# Designing a minibinder against a DUF2750 domain-containing protein

A leucine set between a phenylalanine and an aspartate marks the binding site on the target, a DUF2750 domain-containing protein from Bacillales. The site takes in this acidic loop, two other loops and an N-terminal helix.

Target sequence: MLQIRGEIQMNLEIDSQRRYQQFLSRTIQTNEVWGLVNKDGWCVCPSNDFLDTDVMLFWSDRAYANQCAIEEWSNYTPQEIPLTEFIDQWLTGMNEDGLMVGLNWNVQLIGLELEPLKVKADFELKL

Starting 65-residue minibinder: SPEETENLSSIVQQVIIVLVLVDDPELFLKLAYEIVREEAKDDAVAEHARKVVERYARQKFPGFQ

The two are predicted to dock like this:
């Protein structure tokens, strides 16, 4: 029982790390970042880790973003942002607004919660 | 605060891990609320955790209220 719970937790952590690395590599290849947007704004959800904090969500591919456009986001549509704009303007703005960023989260909205300036630094190391 | 962050994160992880095999949406949410009630150290954590577990339940069980 405890060993099974530990294995489930480890698999979730490995999957979350894999999804983040995939986001970095895919967006560098395509120069595309995808969010979900409707008439009221971009997809934001409550943080899994931090009180009074919201997480802004983005994906490396249109299809990944579209898979998450269900339930409360069913009226949202995928929208592209150029990678250079994401790095230079979006991550900086999210940091100023006190938002965390979630990248390539799965359809259950599980994934890493990342500080925007850490993500910016990770891109700068790869570019 | 660090204590509230740890408390919230622990609650969310418990819901995801402990309830992984629960396949009935109403039972899932009932058990998730019980975890929140039993584990949250203050009302702010409890309120935030309820929002997160409700979101998680909706995504896990599409079509569920």
């Amino acid at each position: 029982m405890l060993q099974i719970r530990g294995e489930i937790q480890m698999n979730l952590e490995i999957d979350s790390q894999r999804r983040y690395q995939q986001f970095l590599s895919r967006t560098i290849q395509t120069n595309e970042v995808w969010g979900l947007v409707n008439k009221d704004g971009w997809c934001v959800c409550p943080s899994n880790d931090f009180l009074d904090t919201d997480v802004m969500l983005f994906w490396s591919d249109r299809a990944y973003a579209n898979q998450c456009a269900i339930e409360e986001w069913s009226n949202y549509t995928p929208q592209e942002i150029p990678l250079t704009e994401f790095i230079d303007q979006w991550l900086t703005g999210m940091n100023e607004d006190g938002l965390m960023v979630g990248l390539n989260w799965n359809v259950q909205l599980i994934g890493l919660e990342l500080e925007p300036l850490k993500v910016k630094a990770d891109f700068e190391l790869k570019l | 605060s660090p204590e509230e962050t740890e408390n919230l994160s622990s609650i969310v992880q418990q819901v995801i891990i402990v309830l992984v095999l629960v396949d009935d949406p109403e039972l899932f949410l009932k058990l998730a609320y019980e975890i929140v009630r039993e584990e949250a150290k203050d009302d702010a954590v409890a309120e935030h955790a309820r929002k997160v577990v409700e979101r998680y339940a909706r995504q896990k069980f599409p079509g569920f209220q």

All structures and outcomes here are computed by a predictive model, not measured, and real binding may differ. In each round a script changes binder residues in the working design, the best so far, and changes carry forward only where stated.

## The acidic loop and the target helix

Round 1 changes Val45 to Trp and His48 to Ile in binder helix 3. Both original residues rest against target Leu51, and the histidine hydrogen-bonds to the backbone of target Ser47. Computed binding goes down sharply. The variant cannot be placed reliably, so added bulk and a lost hydrogen bond are only possible causes.

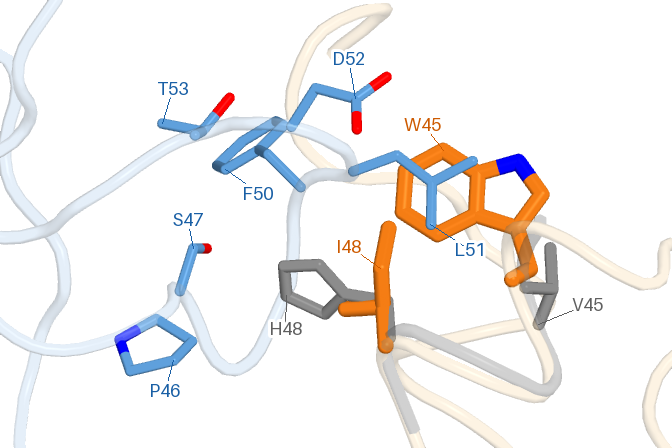
Val45 to Trp and His48 to Ile are overlaid on the earlier pose near target Ser47 and Leu51, with old side chains gray, new ones orange and target residues blue. Here and below, any dashes link polar atoms that lie close in one sampled model; the text counts only contacts that most of the models share.

Round 2 changes Ser9 to Ala in binder helix 1, where the serine hydrogen-bonds to target Asp49. This is predicted to impair binding. No dependable pose emerges, but alanine lacks a hydroxyl, suggesting that the bond to the carboxylate matters.

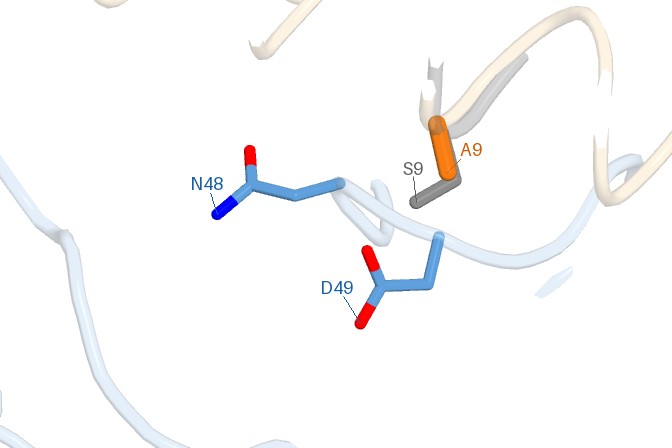
Ser9 to Ala is shown beside target Asn48 and Asp49.

Round 3 combines Ile17 to Glu with Gly63 to Asp. The isoleucine lies against target Arg5, Ile8 and Gln9, while the glycine backbone bonds to target Glu71. Predicted binding falls steeply, and the pose becomes uncertain. Either acid could be responsible, since one replaces a nonpolar contact and the other may face a like charge.

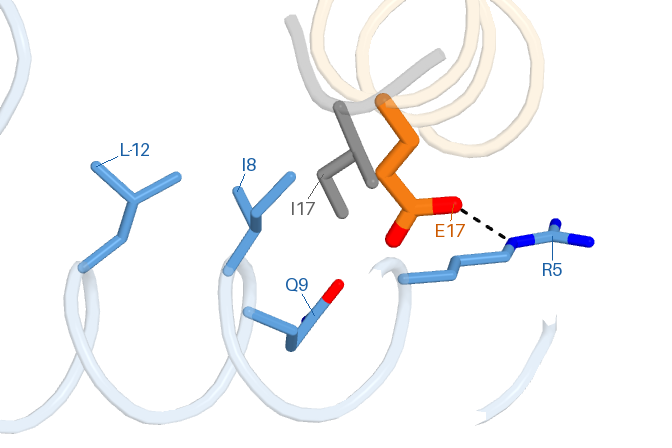
Ile17 to Glu appears with target Arg5, Ile8, Gln9 and Leu12.

Round 4 changes His48 to Arg, replacing the ring that meets target Ser47 and Leu51. The change is predicted to impair binding greatly. The model settles on no clear arrangement; a long, charged side chain may fit this loop less well than a compact polar ring.

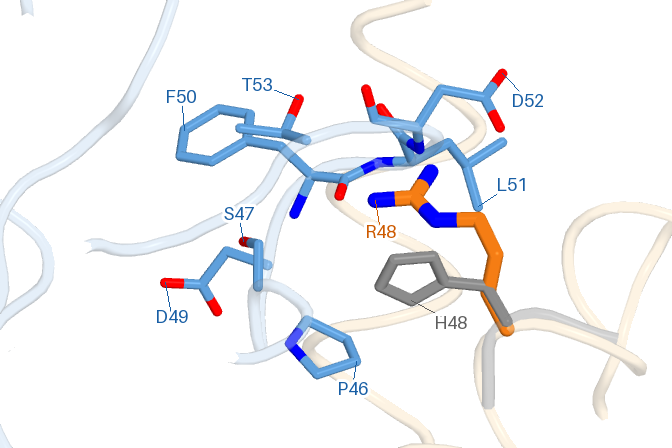
His48 to Arg is overlaid on the earlier pose near target Ser47, Leu51 and Asp52.

Round 5 changes Leu8 to Lys, where the leucine covers target Asn48, Asp49 and Phe50. Computed binding is essentially unchanged. The lysine still touches Asn48 and bonds to the target backbone at Ser47 and Phe50, perhaps trading nonpolar contact for polar contact of similar value.

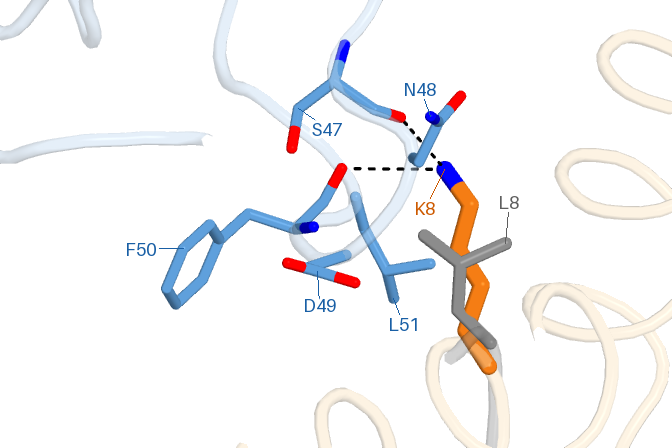
Leu8 to Lys is shown along target residues Ser47 through Leu51.

## The surface around target Asn48 and Gln108, and its flanks

Round 6 changes Lys60 to Ser in helix 3, where the lysine only grazes target Gln108. Computed binding goes up greatly, and this becomes the working design. Serine makes equally little contact, so the local picture does not explain the gain. Elsewhere some contacts are lost, while binder Val20 and Leu21 reach target Leu12 and Ile8, respectively.

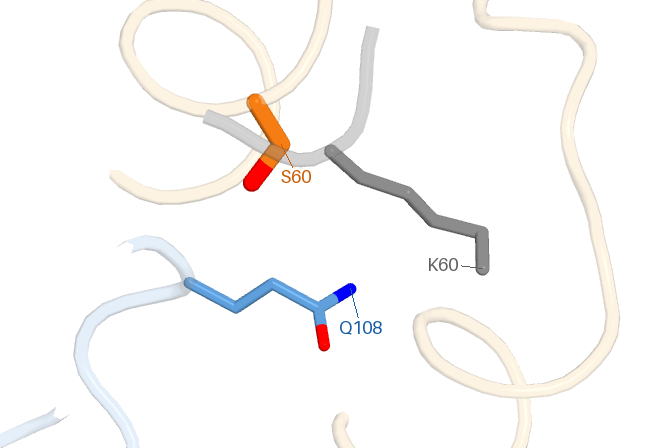
Lys60 to Ser appears beside target Gln108.

Round 7 changes Tyr56 to Ser. This helix 3 tyrosine lies against target Leu109 and hydrogen-bonds to its backbone and to target Asn48. A large drop in predicted binding follows. Serine holds no lasting contact with the target, probably because it is too short to bridge the two loops.

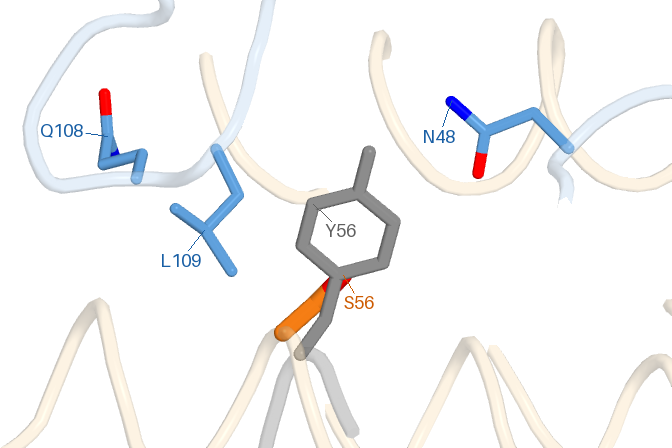
Tyr56 to Ser is shown with target Asn48, Gln108 and Leu109.

Round 8 changes Val12 to Ile, at a helix 1 position touching target Asn48. Computed binding stays level, and valine is retained. Isoleucine makes the same contact, its extra carbon apparently adding little.

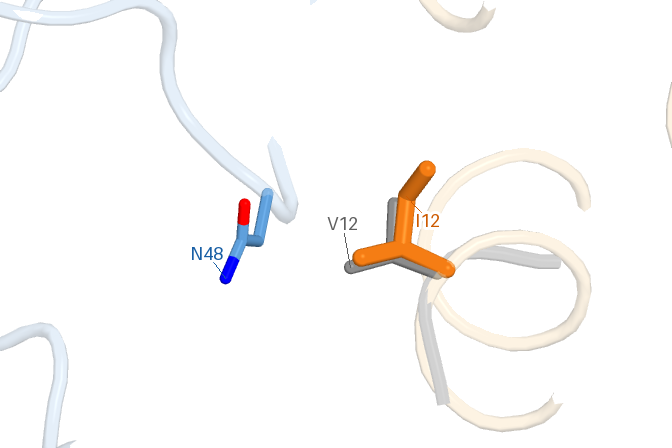
Val12 to Ile appears next to target Asn48.

Round 9 tests Ile17 to Glu alone, with the isoleucine now resting on target Arg5. It is predicted to impair binding severely, even though glutamate forms a salt bridge with Arg5 and a hydrogen bond with target Gln9. These bonds may not repay the cost of stripping water from a carboxylate.

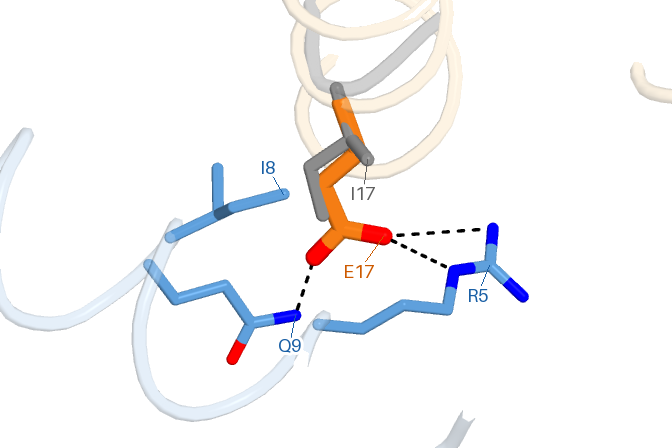
Ile17 to Glu is shown against target Arg5, Ile8 and Gln9.

Round 10 pairs Ala44 to Arg with Arg55 to Tyr. The alanine hardly reaches target Leu51, whereas the original arginine lies across target Cys45, Pro46 and Leu109. Predicted binding holds steady, and neither change is kept. Binder Arg44 meets Leu51 and forms a salt bridge with target Asp52, while the tyrosine exchanges Leu109 for target Glu72. The effects may be small or may cancel.

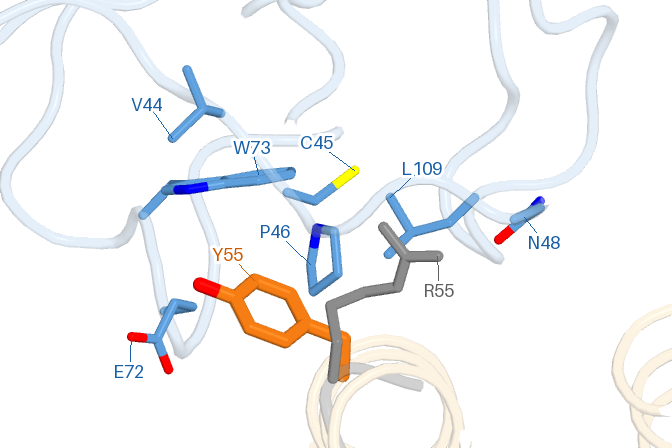
Arg55 to Tyr appears among target Cys45, Pro46, Glu72 and Leu109.

Round 11 changes Val12 to Glu and Leu21 to Ile, at positions touching target Asn48 and Ile8, respectively. Computed binding goes down markedly. Both contacts persist, but the glutamate sits near target Asp49, which loses its bond to binder Ser9. Charge repulsion is a plausible cause, although the isoleucine may contribute.

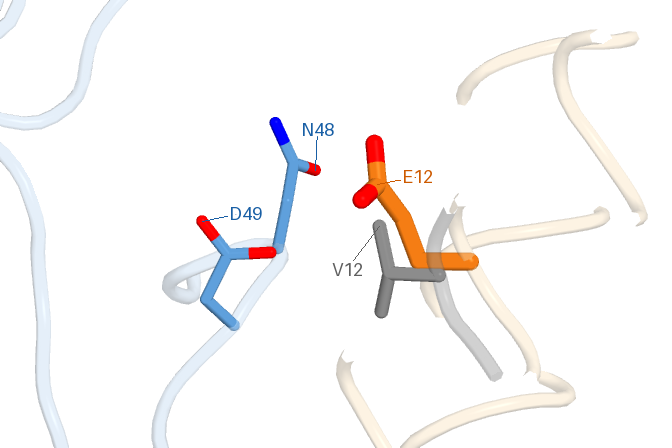
Val12 to Glu is shown near target Asn48 and Asp49.

## The target loops along helix 3 and nearby helix 1 contacts

Round 12 changes Thr5 to Asn and Gln59 to Arg. The threonine touches target Phe50; the glutamine touches target Leu109 and bonds to the target backbone at Cys68 and Ile70. The pair is predicted to improve binding and enters the working design. Asparagine adds a bond to the backbone of target Leu51, while arginine adds one to that of target Val107, along with broader packing and a salt bridge to target Glu72. Either change could account for the gain.

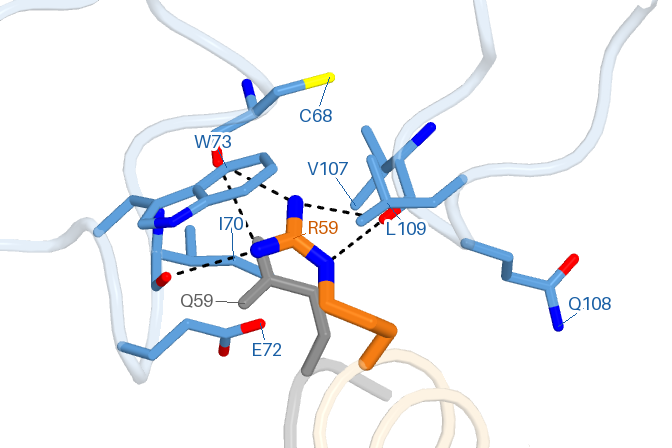
Gln59 to Arg appears among target Cys68, Ile70, Glu72 and Val107.

Round 13 combines Val12 to Ile with Leu19 to Pro. The valine contacts target Asn48, and the leucine brushes target Gln108 and Ile110. Predicted binding drops sharply. Isoleucine keeps its contact, while proline has no stable partner. Since the isoleucine was neutral earlier, the likelier cause is proline disturbing the backbone hydrogen bonds of helix 1.

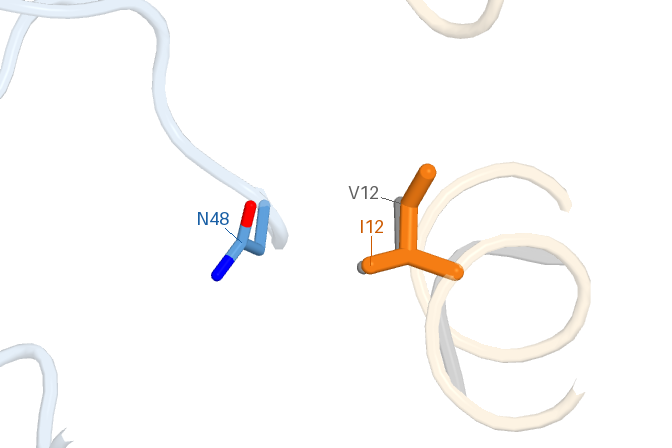
Val12 to Ile is shown facing target Asn48.

Round 14 changes Tyr56 to Arg, where the tyrosine hydrogen-bonds to target Asn48. Computed binding goes down. Arginine keeps that bond and adds others to the target backbone at Gln108 and Leu109, but binder Arg55 loses its bonds to target Pro46 and Asn48, and binder Arg58 loses its salt bridge to target Glu72. Another arginine in this positive cluster may displace its neighbors.

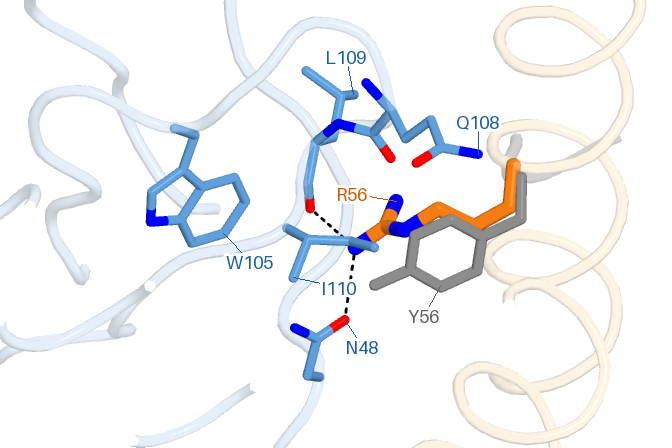
Tyr56 to Arg appears with target Asn48, Gln108 and Leu109.

Round 15 changes Arg59 to His and Ser60 to Lys. The arginine bonds to the target backbone at Cys68, Ile70 and Val107 and pairs with target Glu72; the serine bonds to target Gln108. Together the changes are predicted to improve binding, and both carry forward. Histidine retains the Cys68 and Val107 bonds and nestles among target Cys68, Ile70, Trp73 and Leu109, while lysine makes little contact. A polar ring may suit this partly hydrophobic recess, though its effect is not isolated.

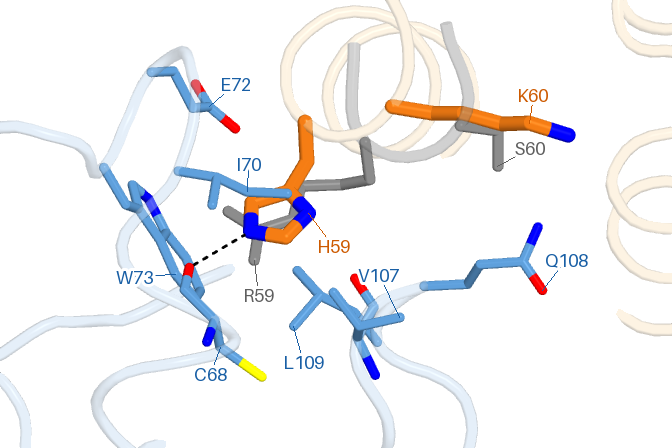
Arg59 to His and Ser60 to Lys are shown near target Cys68, Trp73, Val107 and Gln108.

Round 16 changes Leu8 to Lys and His59 to Leu. The original leucine spans target Asn48 through Leu51, and the histidine occupies the recess just described. Computed binding goes down steeply. Lysine again bonds to the acidic loop's backbone, while the new leucine touches target Ile70, Glu71, Gln108 and Leu109 without hydrogen bonds. Because the lysine was tolerated before, losing the histidine's bonds is the more probable cause.

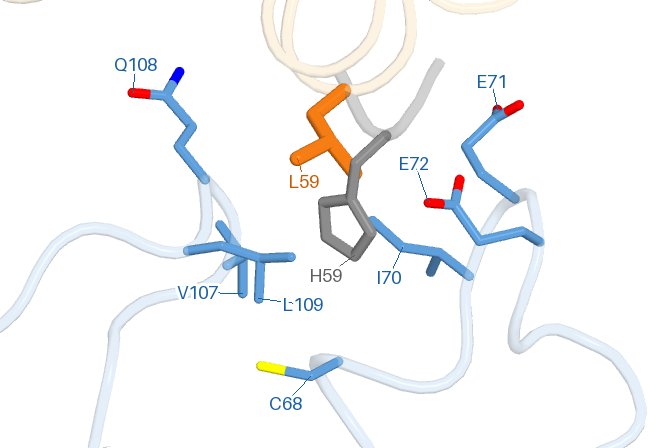
His59 to Leu appears among target Cys68, Ile70, Val107 and Leu109.

Round 17 tests Val45 to Trp alone, where the valine rests against target Leu51. This is predicted to impair binding strongly. Tryptophan scarcely meets that leucine, and binder Glu4, Asn5 and Leu8 lose their contacts with it too. The bulky ring seems to disrupt the whole cluster.

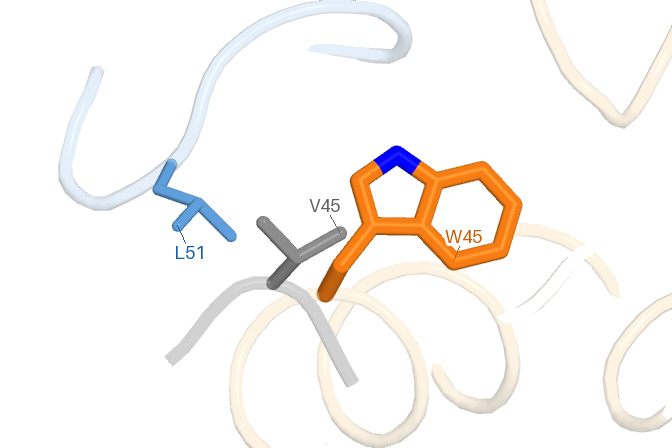
Val45 to Trp is shown beside target Leu51.

Round 18 changes Tyr56 to His and Pro62 to Ser. The tyrosine bridges target Asn48 and Leu109, and the proline, in a binder loop, skims target Glu71. Predicted binding is about the same, so the working design stands. Histidine lies against Leu109 and bonds to the backbone of target Gln108, while serine bonds to Glu71. Another ring may suffice, or the serine may offset a loss.

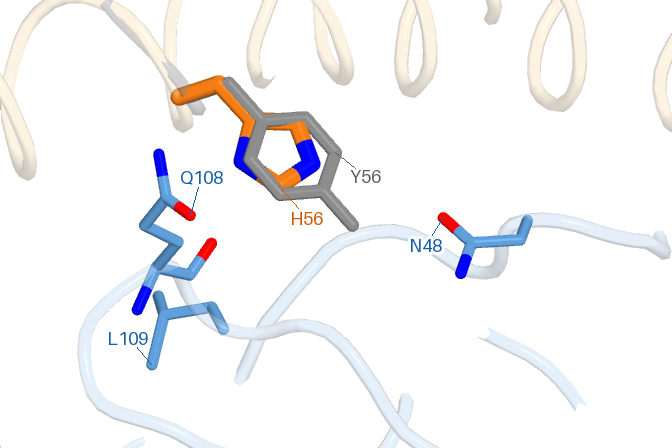
Tyr56 to His appears with target Asn48, Gln108 and Leu109.

## The whole interface

The best design comes from round 15, with a confidently modelled interface and much better predicted binding than the start. It differs by Thr5 to Asn and Gln59 to His, position 60 having returned to lysine.

Final sequence: SPEENENLSSIVQQVIIVLVLVDDPELFLKLAYEIVREEAKDDAVAEHARKVVERYARHKFPGFQ

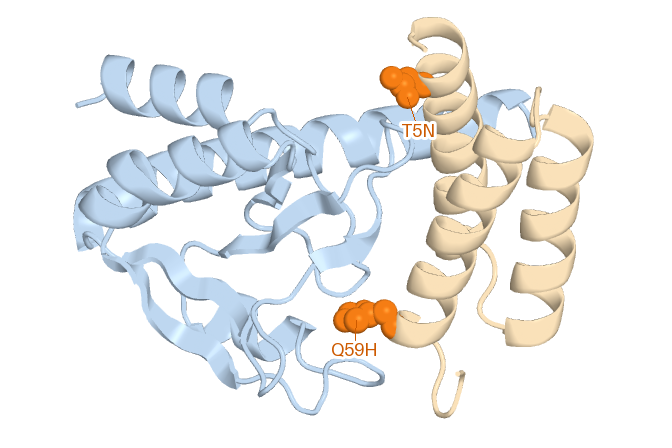
The final complex shows the target in pale blue and the binder in pale orange, with side chains that differ from the start as orange spheres.

At the acidic loop, the predictions favor compact binder residues around target Leu51, notably Val45 and His48, with a hydroxyl at binder position 9 for target Asp49 and valine or isoleucine at 12. Binder position 8 accepts leucine or lysine, and Asn5 adds a backbone bond whose separate value is untested. Against the target helix, binder position 17 is modelled to prefer a nonpolar side chain.

Along helix 3, the predictions favor an aromatic ring at binder position 56 beside target Leu109, and a side chain at 59 that both packs and hydrogen-bonds to the target backbone, as histidine does. They disfavor acids at binder positions 12 and 17, tryptophan at 45, arginine at 48 or 56, serine at 56, leucine at 59 and proline at 19, although the evidence against those at 12, 19 and 59 comes from paired changes.